Q: How does a small binder cover exposed hydrophobic side chains while also satisfying the polar groups around them? That is the problem at this site on a Tubulin/FtsZ GTPase domain-containing protein from Vibrionaceae.

The target sequence is: MTKTLIIGVSGAGTNISQYLVEKMPDSPELLLINSDSKSLDKHLATNRVYLDLALSSETKRDLRLTDTVERMKNEILSYTYEKTNIIVVVGLGGNTGTNSIFAITNLTNMSSKNVTLVAVLPFRFESSRRRLAEQKLTMLKNSLSLNMIEFDNDSVMNRDVSLTEGFQKANEIILSNILATLQPNRVT

The starting 68-residue minibinder is: MISKEEAKKILLNAIFALRNGEAPEEANGITERDILEAMGIVSKEDFATVVSKMTLIEIYEYLESLDD

A: It sets its first and fourth helices against target Phe123, Phe125 and Leu163, with hydrogen bonds nearby. Every structure and change in binding here is a prediction, not a measurement.

Q: Binder Thr31, in helix 2, has no stable contact with the target. Does T31E improve binding?

A: Yes, an improvement is predicted, and this design becomes the current lead. Glu31 makes no lasting contact either. Binder Leu18 gains packing against target Phe167, but the contacts do not explain how the substitution helps.

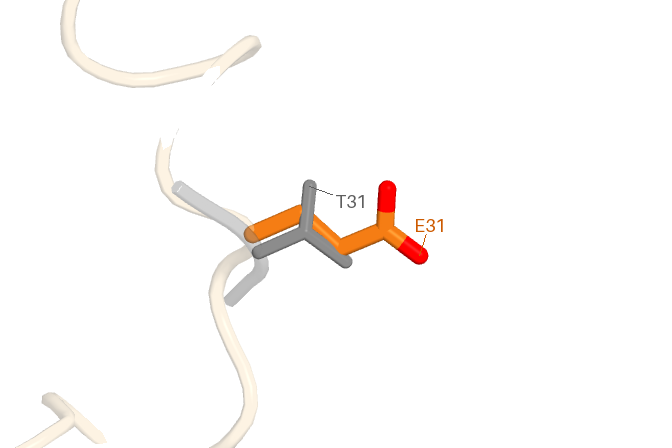
T31E, with the old side chain gray and the new one orange; target residues, blue in close-ups, are too distant to appear. Dashes in these pictures mark polar contacts in a single prediction; a bond that most other predictions lack is treated as absent in the text.

Q: Binder Leu18, in helix 1, rests against target Leu163 and Phe167. Would L18G be an upgrade?

A: No, a large predicted downgrade, with no reliable placement on the target. Glycine probably costs both hydrophobic packing and helix stability.

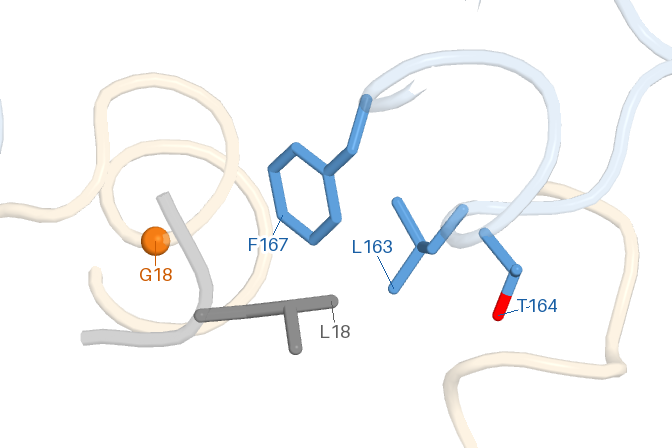
L18G with target Leu163, Thr164 and Phe167.

Q: Binder Ile15, also in helix 1, meets target Phe123, Phe125 and Leu163. How does I15L compare with the current lead?

A: Its predicted affinity falls far short, and its bound position is uncertain. Leucine is similarly hydrophobic but branches differently, suggesting that shape matters here.

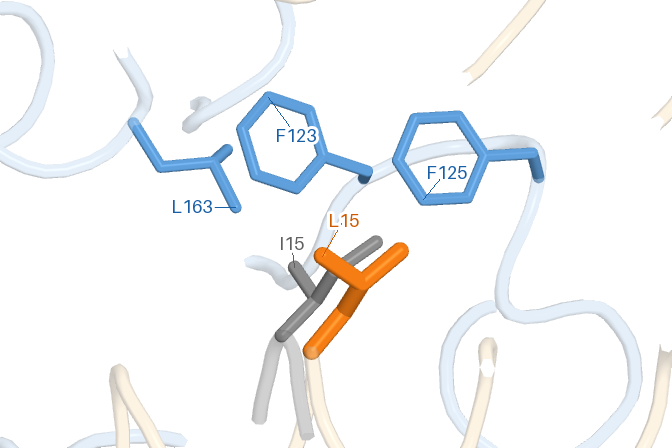
I15L with target Phe123, Phe125 and Leu163.

Q: Binder Gly21, in a loop, just grazes target Asn15. Does G21Y send binding up, down or leave it flat?

A: Sharply down, in the prediction. Tyr21 lies against target Asn15, but binder Leu18 loses target Leu163 and Phe167. The loop may need glycine's small size or backbone freedom to keep the neighboring helix seated.

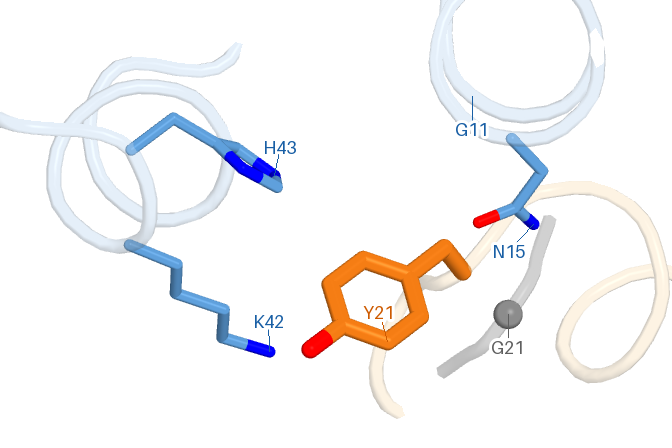
G21Y with target Gly11, Asn15, Lys42 and His43.

Q: Binder Phe16, in helix 1, leans on target Arg129. Is F16W an improvement?

A: No, predicted binding is neither better nor worse, so phenylalanine stays. Trp16 keeps target Arg129 and adds Gly93 and Gly94. Meanwhile binder Glu22 approaches the similarly charged target Asp36, possibly offsetting the extra packing.

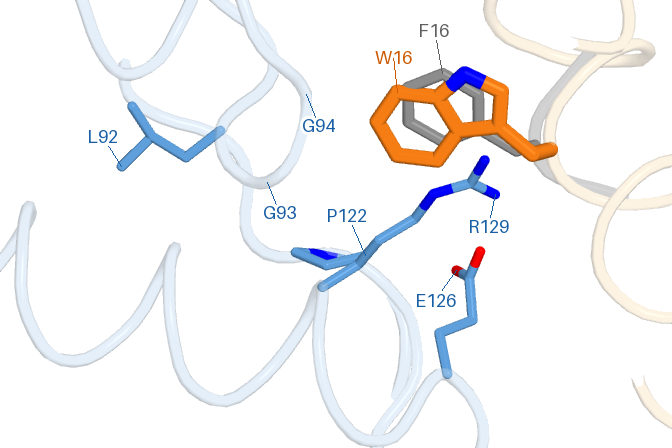
F16W with target Gly93, Gly94, Glu126 and Arg129.

Q: Binder Ile57, in helix 4, touches target Arg159 and Asp160 and shares a backbone hydrogen bond with that arginine. Suppose I57W goes in. Is that an upgrade?

A: More of a wash, as modelled, and it is not kept. Trp57 retains only the packing on target Arg159, while binder Leu56 gains a backbone hydrogen bond with target Val161. Gains and losses may roughly cancel.

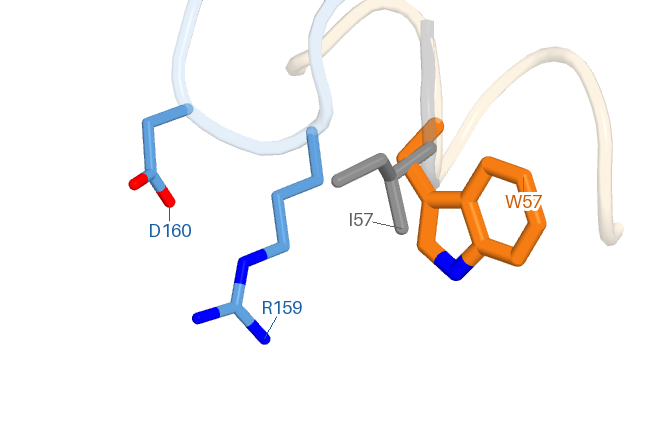
I57W with target Arg159 and Asp160.

Q: Binder Asn20, in helix 1, sits against target Gly11 and hydrogen-bonds to the backbone of target Ala12. How does N20Y compare?

A: It falls far below the current lead in predicted affinity. Tyr20 touches both residues without the hydrogen bond. Binder Glu22 also loses its bond to target Ser39, and binder Leu18 leaves target Phe167. The ring probably fits poorly where a small amide can reach the backbone.

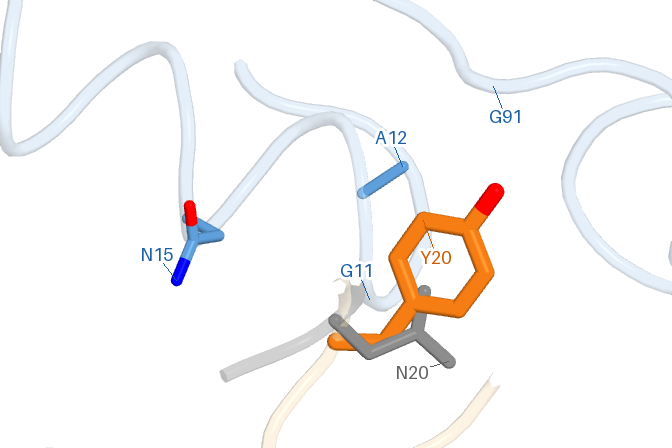
N20Y with target Gly11, Ala12, Asn15 and Gly91.

Q: Binder Leu63, in helix 4, contacts target Phe125. Up, down or flat for L63F?

A: Predicted binding is flat, and leucine stays. Phe63 meets the same ring, so either hydrophobic side chain seems adequate, although binder Arg19 loses its contacts with target Ile16 and Asn171.

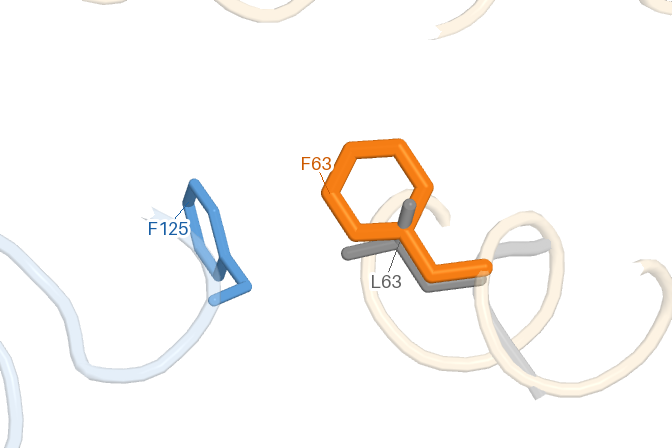
L63F with target Phe125.

Q: Binder Leu56, in helix 4, nestles among target Phe123, Phe125, Arg159 and Leu163, with a backbone hydrogen bond to the arginine. Does L56K improve binding?

A: No, it is predicted to bind about equally and is not adopted. Lys56 forms a salt bridge with target Asp154 and touches target Met157, while binder Tyr60 loses its bond to that aspartate. The charge pair may compensate for the lost packing.

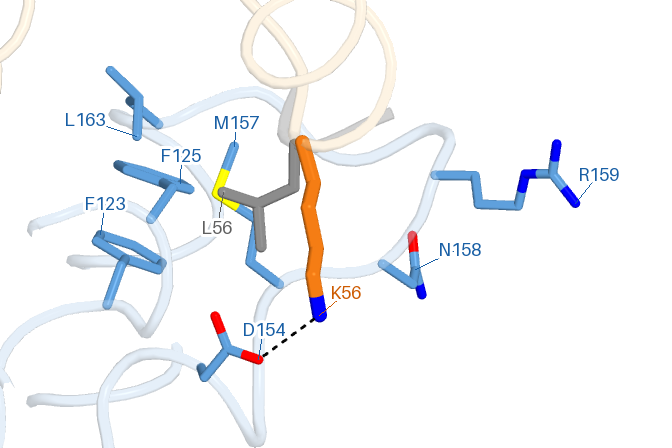
L56K with target Phe123, Phe125, Asp154, Met157, Arg159 and Leu163.

Q: Binder Tyr60, in helix 4, lies against target Phe125 and Arg159 and hydrogen-bonds to target Asp154. Would Y60R be an upgrade?

A: Yes, a predicted upgrade, which joins T31E in the current lead. Arg60 packs against target Phe125 and Met157. In binder helix 1, Leu12 gains target Glu126 and Arg129, and Phe16 gains target Gly94, though binder Ile15, Leu18 and Leu56 each lose some packing. Arginine's long, flexible chain may let the interface settle more favorably; no salt bridge appears to account for the gain.

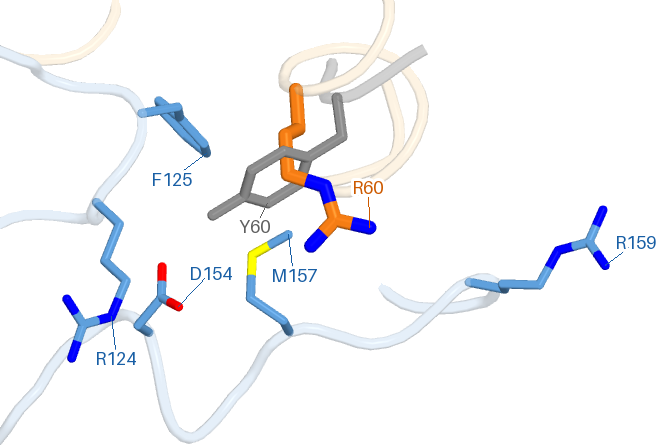
Y60R with target Phe125, Asp154, Met157 and Arg159.

Q: Binder Lys53, in helix 3, only brushes target Ser162. How does K53N compare with the current lead?

A: It matches it closely in predicted affinity and is not kept. Asn53 makes the same glancing contact, suggesting that neither side chain contributes much.

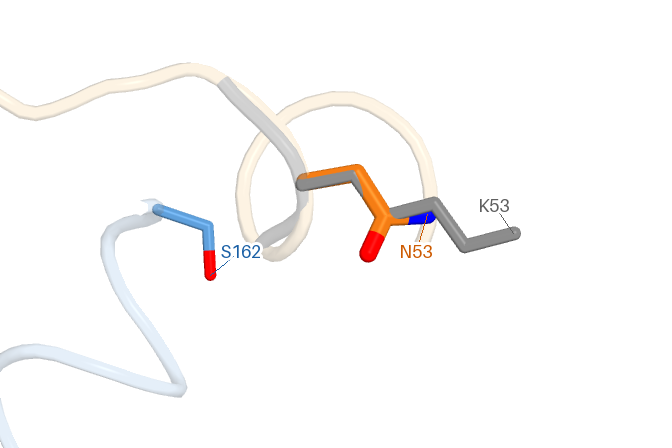
K53N with target Ser162.

Q: Binder Ser52, in helix 3, hydrogen-bonds through its backbone to target Thr164. Is binding up, down or flat with S52A?

A: Flat, by prediction, so serine remains. Ala52 preserves those bonds, presumably because they do not need the serine hydroxyl.

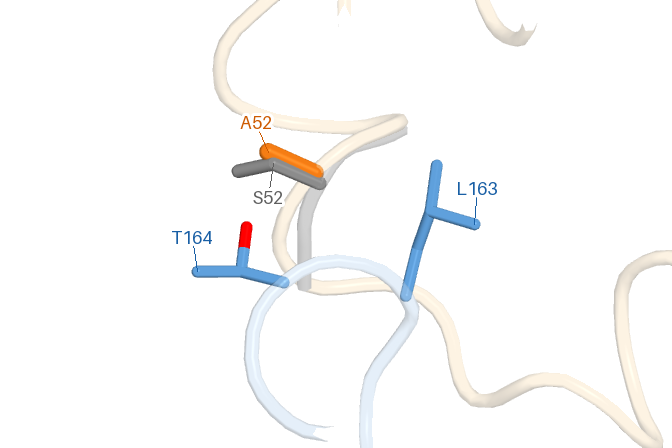
S52A with target Leu163 and Thr164.

Q: Binder Phe16 now rests on target Gly94 and Arg129. Does F16E represent an improvement?

A: No, a large predicted regression, and no trustworthy bound arrangement emerges. Glutamate could in principle pair with arginine, but together with the tolerated tryptophan, this result suggests that a broad aromatic face matters more.

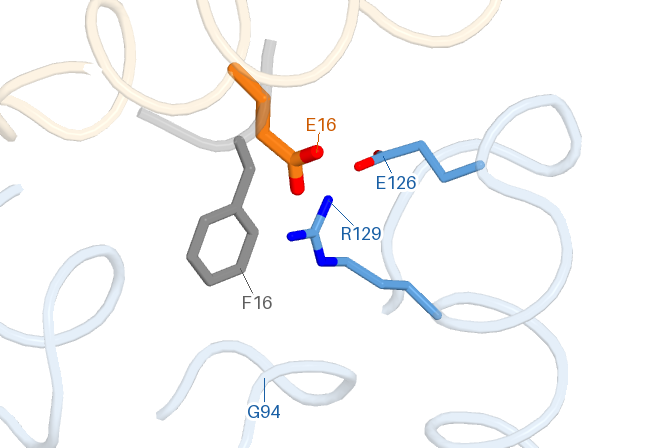
F16E, laid onto the earlier design's pose, with target Gly94, Glu126 and Arg129.

Q: Binder Ala23, in a loop, has no consistent target contact. Would swapping in A23P be an upgrade?

A: No, the prediction is a wash, and alanine stays. Pro23 just skims target Lys42. The loop seems to accept proline's rigidity without profiting from it.

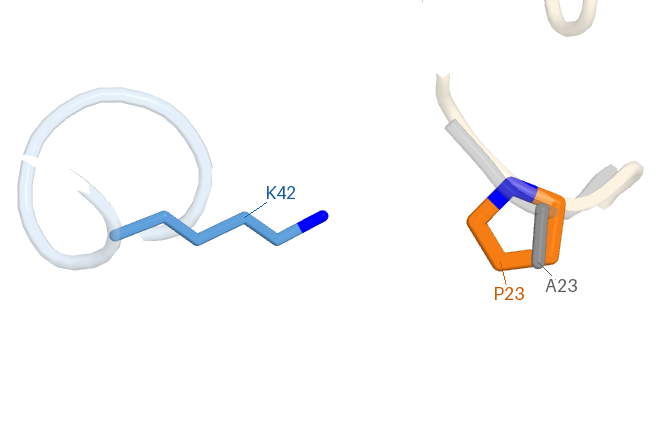
A23P with target Lys42.

Q: Binder Asn20 still touches target Gly11 and bonds to the backbone of target Ala12. How does N20I compare?

A: It falls short of the current lead in predicted affinity. Ile20 keeps target Gly11 but loses the hydrogen bond, and a new salt bridge from binder Glu22 to target Lys42 does not rescue the design. As with tyrosine, losing the amide is the likely cost.

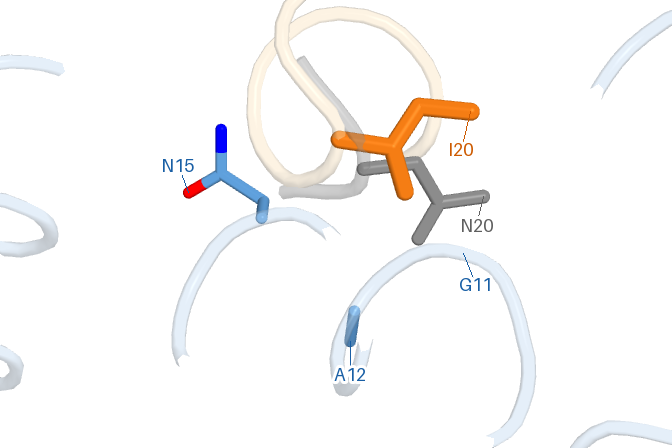
N20I with target Gly11, Ala12 and Asn15.

Q: Which design is best overall?

A: T31E+Y60R, which is predicted to bind far better than the starting design, with a confidently modelled interface.

Its sequence is: MISKEEAKKILLNAIFALRNGEAPEEANGIEERDILEAMGIVSKEDFATVVSKMTLIEIREYLESLDD

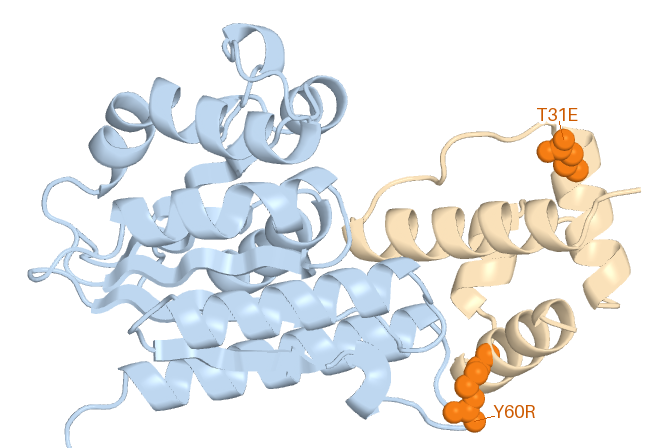
The whole final complex, with the target pale blue, the binder pale orange and the T31E+Y60R side chains as orange spheres.

Q: What does this target want from a binder?

A: The predictions favor hydrophobic cover over target Phe123, Phe125 and Leu163, supplied by binder Leu12, Ile15, Leu56, Ile59 and Leu63. Binder helix 1 and the loop after it look demanding: they favor isoleucine's shape at 15, an aromatic ring at 16, leucine at 18, a small hydrogen-bonding amide at 20 and glycine at 21. Binder Asn13 and Arg19 add hydrogen bonds, as do the backbones of binder Ser52 and Met54.

Binder helix 4 looks more tolerant, accepting lysine at 56, tryptophan at 57 or phenylalanine at 63 without gain. Arginine is favored over tyrosine at 60, and glutamate over threonine at 31 in helix 2, though the latter remains unexplained. The predictions argue against changing the branching at 15, putting an acid at 16, stripping the side chain from 18, replacing the amide at 20 with a hydrophobic group, or adding a bulky ring at 21.